# Shaping a nanobody against a Corynebacterium META domain protein

The target is a META domain-containing protein from Corynebacterium, possibly just one domain of it. The binder is a 116-residue nanobody, numbered sequentially rather than by an antibody scheme.

Target sequence: MGAQLPGVPAMTVCRTGFLCCTVAFTTALAGCSAAQPEVINSTWQITNVYTNPETPSGLPDSVAGTATMVFGDSTVAGFTGCAPFQGRVSFTKDGAAVKPSEANHVEFHDMEIHEADCTGKERFFHDALADMLHGGFSMSRDGEDLILTTDGEDVDRPGIRLVD

Starting nanobody: EVQLVESGGGLVQAGGSLRLSCAASGSISGSIALGWYRQAPGKQRVVVASIFSNGKIKYSNSVKGRFTISRDNAKNTVYLQMNSLKPEDTAVYYCWLQLSPDSSYWGQGTQVTVSS

The target site combines strand residues, including Val70, Thr75, Ala77, Phe79, Pro84 and Gln86, with loops around Gly65 and His114. The nanobody meets it with its three binding loops, CDR1 to CDR3, and part of its framework.

All structures and outcomes here are predicted by a model, not measured in experiments. Each variant changes the nanobody and is compared with the baseline, the best design so far.

## 1. Positions 102 and 103

What happens in CDR3 on changing aspartate 102 to glutamate and serine 103 to arginine?

Result: Predicted binding is reduced. Asp102 packs against and hydrogen-bonds to target Thr75, while Ser103 has no steady partner. The variant cannot be placed reliably, and either longer side chain could be responsible.

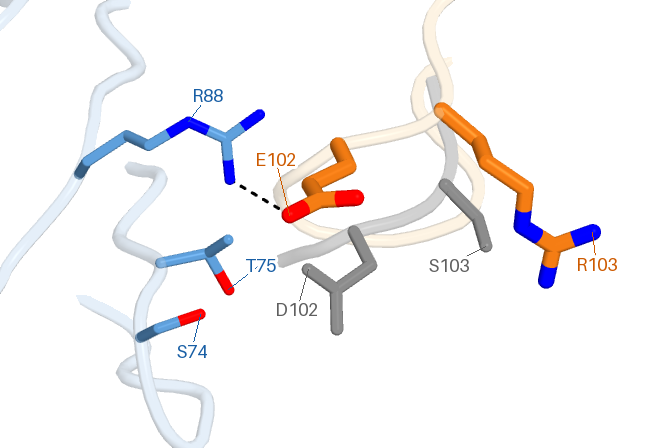
Aspartate 102 to glutamate and serine 103 to arginine near target Thr75 and Arg88, with old side chains gray, new ones orange and target residues blue. Throughout, dashed lines are the polar contacts of just the one model drawn; only those that persist from model to model count as bonds in the text.

## 2. Position 54

How does asparagine 54 to aspartate fare in CDR2?

Result: Computed binding goes down. Asn54 hydrogen-bonds to the backbone of target Gly65, whereas the variant's position is uncertain. Aspartate has a similar shape, so its charge or its lack of a hydrogen-bond donor may be the cause.

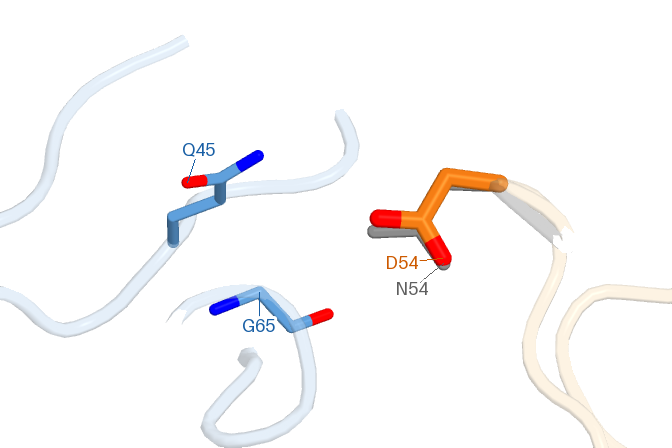
Asparagine 54 to aspartate, laid onto the earlier pose, near target Gln45 and Gly65.

## 3. Position 52

What does phenylalanine 52 to tyrosine do in CDR2?

Result: The calculation disfavors it. Phe52 lies against target Thr66 and Phe79, and with tyrosine no dependable pose emerges. There may be little room for the added hydroxyl.

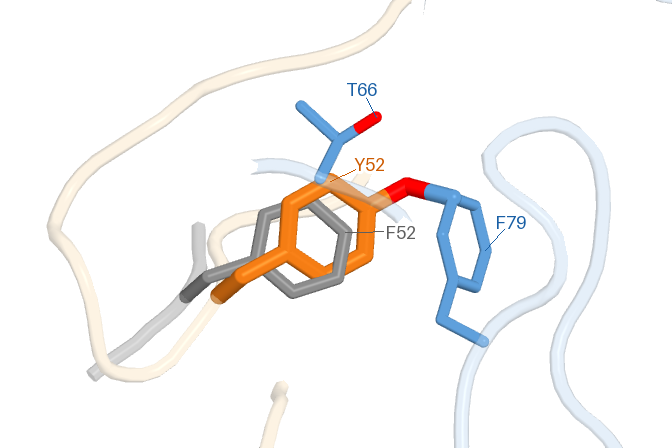
Phenylalanine 52 to tyrosine beside target Thr66 and Phe79.

## 4. Positions 32 and 54

What follows from isoleucine 32 to phenylalanine in CDR1, with asparagine 54 to tryptophan?

Result: The modelled interface deteriorates. In the baseline, Ile32 touches target Val70 and Asn54 bonds to target Gly65. The two bulky rings may crowd the site, but the pose is too uncertain to blame either.

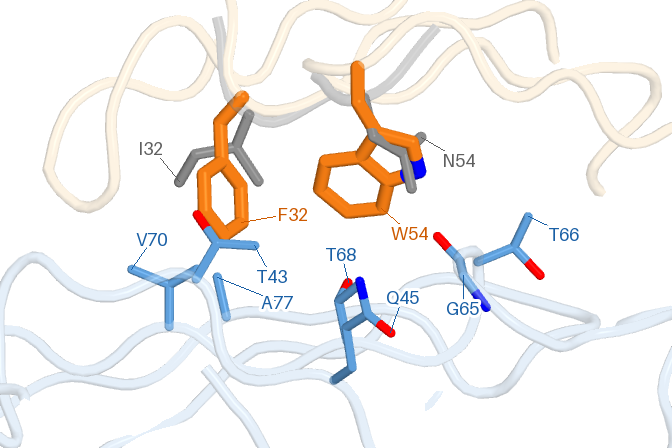
Isoleucine 32 to phenylalanine and asparagine 54 to tryptophan, laid onto the earlier pose, near target Gly65 and Val70.

## 5. Position 102

What is the effect of aspartate 102 to threonine?

Result: Predicted binding is reduced, so the starting design remains the baseline. The model gives no trustworthy placement. Aspartate's length and carboxylate may suit the hydrogen bond to target Thr75 better than a short, branched side chain does.

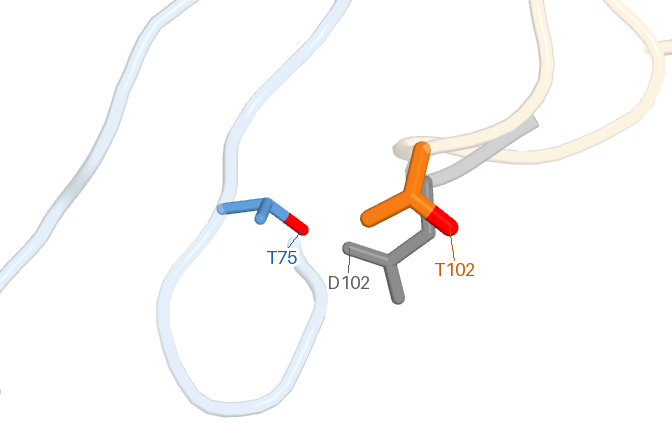
Aspartate 102 to threonine beside target Thr75.

## 6. Position 33

How does alanine 33 to phenylalanine affect CDR1?

Result: Computed binding goes up sharply, and this variant becomes the baseline. Ala33 has no steady contact, but Phe33 reaches target Phe79 and Pro84. Aromatic rings pack well against both other aromatics and proline, so it probably fills a vacant hydrophobic space. The binder also gains contacts from Lys58 to target Gly81 and from Trp96 to target His114.

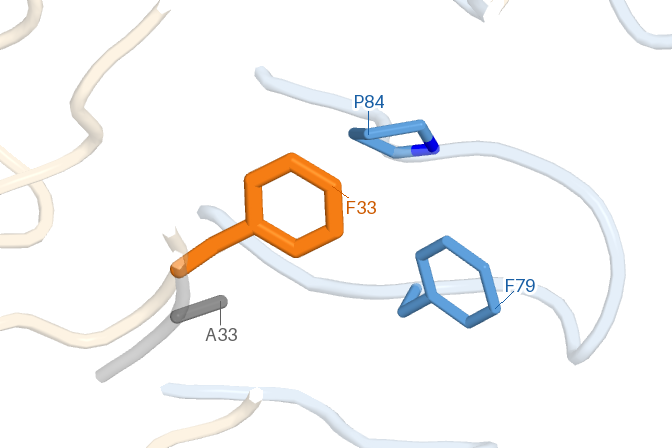
Alanine 33 to phenylalanine beside target Phe79 and Pro84.

## 7. Positions 33, 52 and 56

What comes of combining phenylalanine 33 to tyrosine, phenylalanine 52 to tryptophan and lysine 56 to alanine?

Result: The combination is disfavored by the calculation. Tyr33 keeps target Pro84 but loses Phe79, and Trp52 trades target Thr66 for Gly78 while keeping Phe79. Ala56 gives up the lysine's packing on target Thr66 and its hydrogen bond to the Ala64 backbone. Any of these losses could matter.

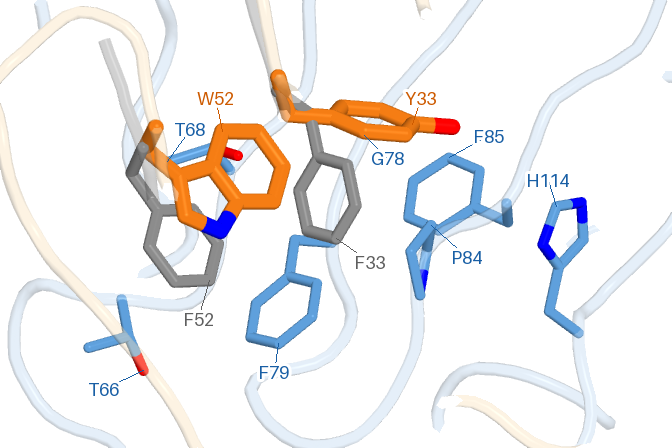
Phenylalanine 52 to tryptophan and phenylalanine 33 to tyrosine near target Thr66, Phe79 and Pro84.

## 8. Positions 52, 53 and 101

How do phenylalanine 52 to asparagine, serine 53 to aspartate and proline 101 to leucine act together?

Result: The modelled interface improves, and all three are carried forward. Asn52 only grazes target Gly65 and Thr66, and Asp53, like the serine, scarcely reaches target Thr43. In CDR3, Leu101 rests on target Val70 and Ala77, where proline covered Val70, Phe71, Gly72 and Thr75.

Binder Trp96 now packs against target Gln86 and binder Gln98 hydrogen-bonds to it, although Ile32, Tyr37 and Gln98 lose some packing. CDR3 may be seated better, but no single change can take the credit.

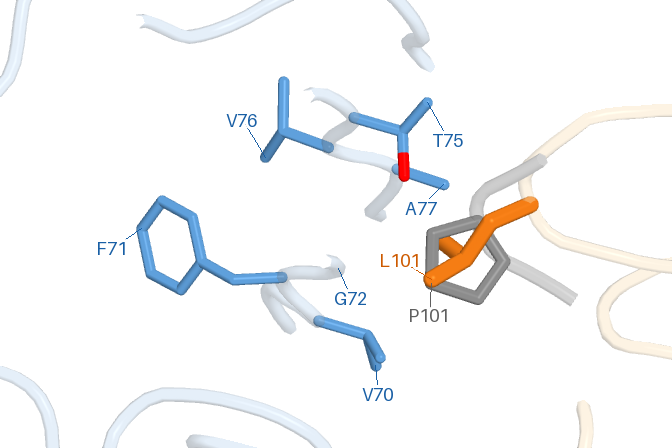
Proline 101 to leucine near target Val70, Thr75 and Ala77.

## 9. Position 101

Where does leucine 101 to tyrosine lead?

Result: Predicted binding is greatly reduced. Tyr101 spreads over target Val70, Phe71, Gly72 and Thr75 but leaves Ala77, and binder Gln98 loses its bond to target Gln86. The large ring may displace CDR3, though the contacts alone do not explain so steep a fall.

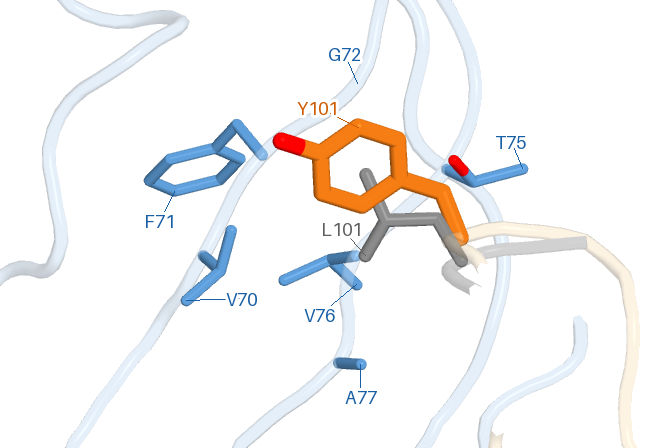
Leucine 101 to tyrosine near target Val70, Phe71, Gly72 and Thr75.

## 10. Positions 33 and 101

What about phenylalanine 33 to tryptophan together with leucine 101 to phenylalanine?

Result: The calculation strongly disfavors the pair and finds no reliable pose. Both changes enlarge residues that already pack well, Phe33 on target Phe79 and Pro84, and Leu101 on target Val70 and Ala77. Crowding is plausible at either spot.

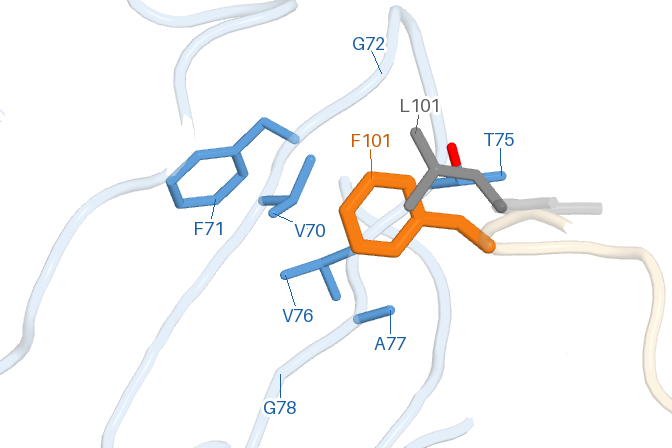
Leucine 101 to phenylalanine, laid onto the earlier pose, near target Val70 and Ala77.

## 11. Position 33

What does phenylalanine 33 to tryptophan do alone?

Result: Computed binding drops steeply. Trp33 touches target Gly78 and Phe79 but loses Pro84. Target Gln86 also loses its packing with binder Trp96 and its hydrogen bond with binder Gln98. The double ring seems too large for the space phenylalanine fills.

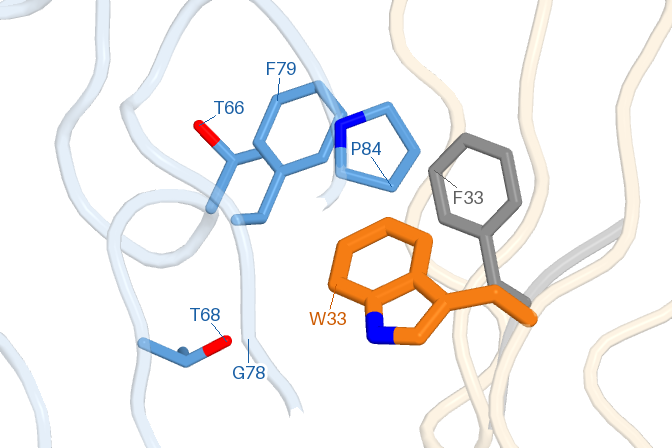
Phenylalanine 33 to tryptophan near target Gly78, Phe79 and Pro84.

## 12. Position 53

How does aspartate 53 to glutamate compare in CDR2?

Result: Predicted binding is essentially unchanged, and Asp53 stays. The longer glutamate turns a glancing contact with target Thr43 into a hydrogen bond. Such a bond may gain little if it merely replaces one with water.

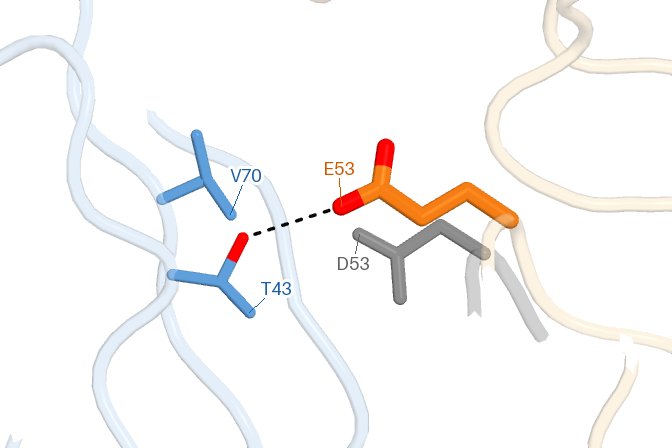
Aspartate 53 to glutamate near target Thr43 and Val70.

## 13. Positions 50, 52 and 53

How does CDR2 respond to serine 50 to arginine, asparagine 52 to serine and aspartate 53 to glycine?

Result: The modelled interface deteriorates badly. The original residues only brush the target, Ser50 at Phe79, Asn52 at Gly65 and Thr66, and Asp53 at Thr43. The variant has no dependable placement. Arginine might crowd target Phe79, or glycine might loosen the loop, but the effects cannot be separated.

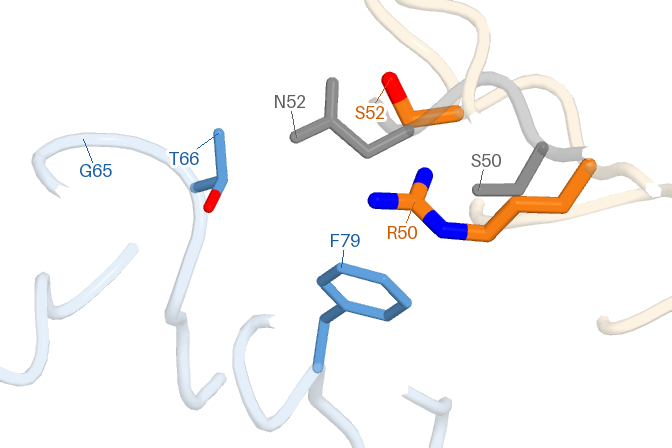
Serine 50 to arginine and asparagine 52 to serine near target Gly65, Thr66 and Phe79.

## 14. Position 104

What happens with serine 104 to lysine in CDR3?

Result: Computed binding goes down markedly. Ser104 hydrogen-bonds to target Gln86, whereas Lys104 only leans on it, and binder Gln98 loses its bond to Gln86 too. A short hydroxyl side chain appears to suit this polar cluster better than a long, charged one.

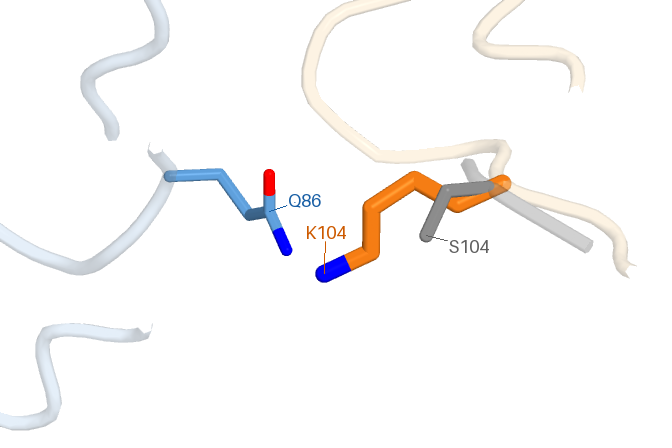
Serine 104 to lysine beside target Gln86.

## 15. Position 54

What is the outcome of asparagine 54 to threonine?

Result: The calculation shows no clear preference, so Asn54 is kept. In this baseline it only skims target Gly65, and Thr54 has no steady contact, so there is probably little to lose.

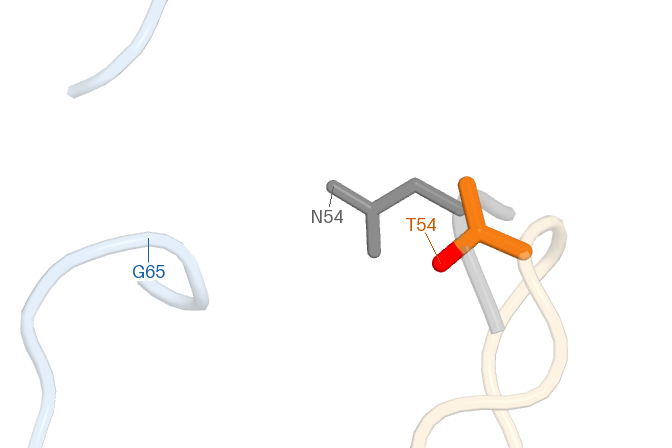
Asparagine 54 to threonine near target Gly65.

## 16. Position 96

How does tryptophan 96 to asparagine play out in CDR3?

Result: Predicted binding is reduced by a wide margin. Trp96 spans target Pro84, Gln86 and His114, while Asn96 hardly reaches even His114. The bond from binder Gln98 to target Gln86 also disappears. The broad ring likely supplies packing that a small amide cannot replace.

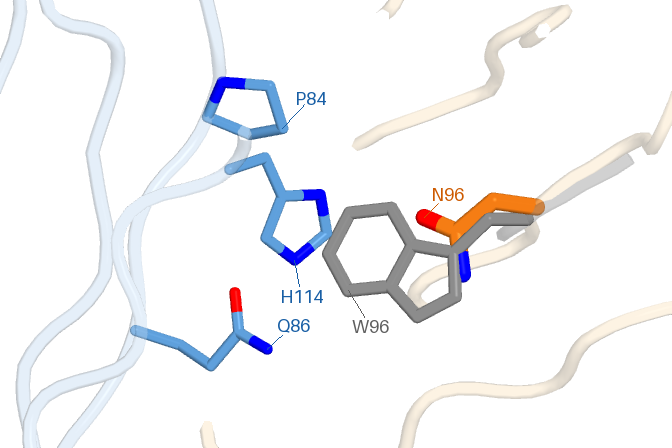
Tryptophan 96 to asparagine near target Pro84, Gln86 and His114.

## 17. Position 101

What does leucine 101 to isoleucine do?

Result: Computed binding holds about level, and Leu101 stays. Ile101 keeps target Val70 and Ala77 and adds Phe71, Gly72, Thr75 and Val76. Binder Asp102 gains a hydrogen bond to target Thr75, while binder Gln98 loses its bond to target Gln86. These shifts may cancel out. Since tyrosine loses the same bond and fares far worse, side-chain size or shape probably matters here.

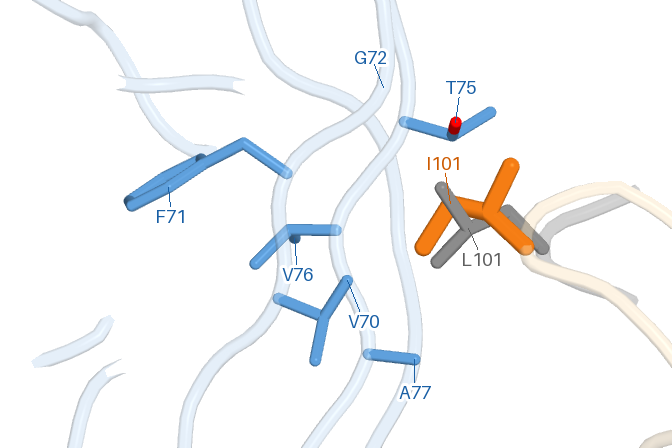
Leucine 101 to isoleucine near target Val70, Thr75, Val76 and Ala77.

## 18. Positions 52 and 58

What results in CDR2 from asparagine 52 to leucine with lysine 58 to serine?

Result: Predicted binding is improved, and both changes join the baseline. Leu52 packs against target Thr66 and Phe79, where asparagine made only slight contact nearby. Ser58 still touches target Phe79 but gives up the lysine's salt bridge to Glu122, and binder Ser50 now packs on Phe79 too. Closer packing around that ring may outweigh the lost charge pair, though neither change is tested alone.

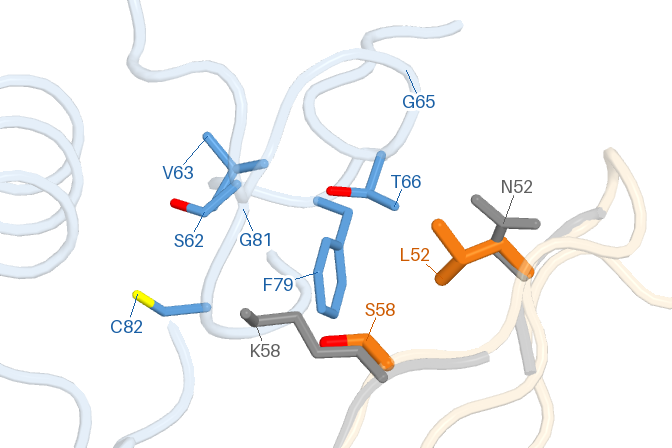
Lysine 58 to serine and asparagine 52 to leucine near target Thr66, Phe79 and Gly81.

## The overall best design

Variant 18 is the best design, with a confidently modelled interface and far better predicted binding than the start. It differs from the start at Phe33, Leu52, Asp53, Ser58 and Leu101.

Final nanobody: EVQLVESGGGLVQAGGSLRLSCAASGSISGSIFLGWYRQAPGKQRVVVASILDNGKISYSNSVKGRFTISRDNAKNTVYLQMNSLKPEDTAVYYCWLQLSLDSSYWGQGTQVTVSS

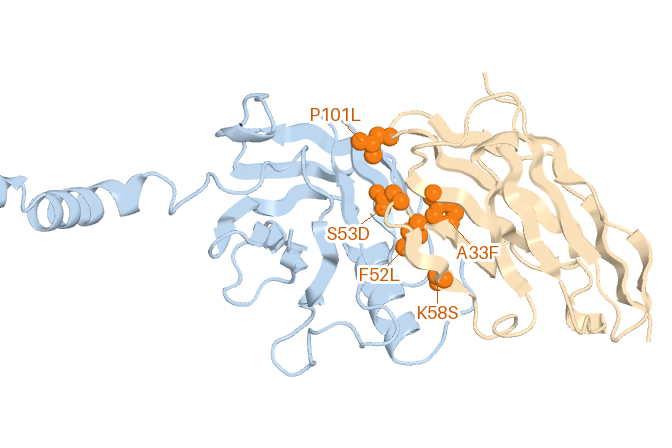
The final complex, with the target pale blue, the binder pale orange and side chains that differ from the start as orange spheres.

## What the target wants from a binder

The predictions favor well-fitted hydrophobic packing around target Phe79 and Pro84. The clearest case is phenylalanine at binder position 33, where alanine seems too small and tryptophan too large. Leu52, Ser50 and Ser58 also surround target Phe79, though their individual contributions are unresolved.

In CDR3, the calculation favors tryptophan at 96 across target Pro84, Gln86 and His114, and serine at 104, which joins Gln98 in hydrogen-bonding to target Gln86. Position 101 suits leucine or isoleucine over target Val70 and Ala77. Framework residues Tyr37, Gln44, Val46, Val47 and Trp106 hold the target loop from His114 to Ala116, but are never varied.

The predictions argue against tyrosine at 52 or 101, aspartate at 54, threonine at 102, asparagine at 96 and lysine at 104, each tested alone. Conservative changes such as glutamate at 53 or threonine at 54 make little difference. On this surface, the calculation appears to reward a side chain that fits more than one that simply touches more of the target.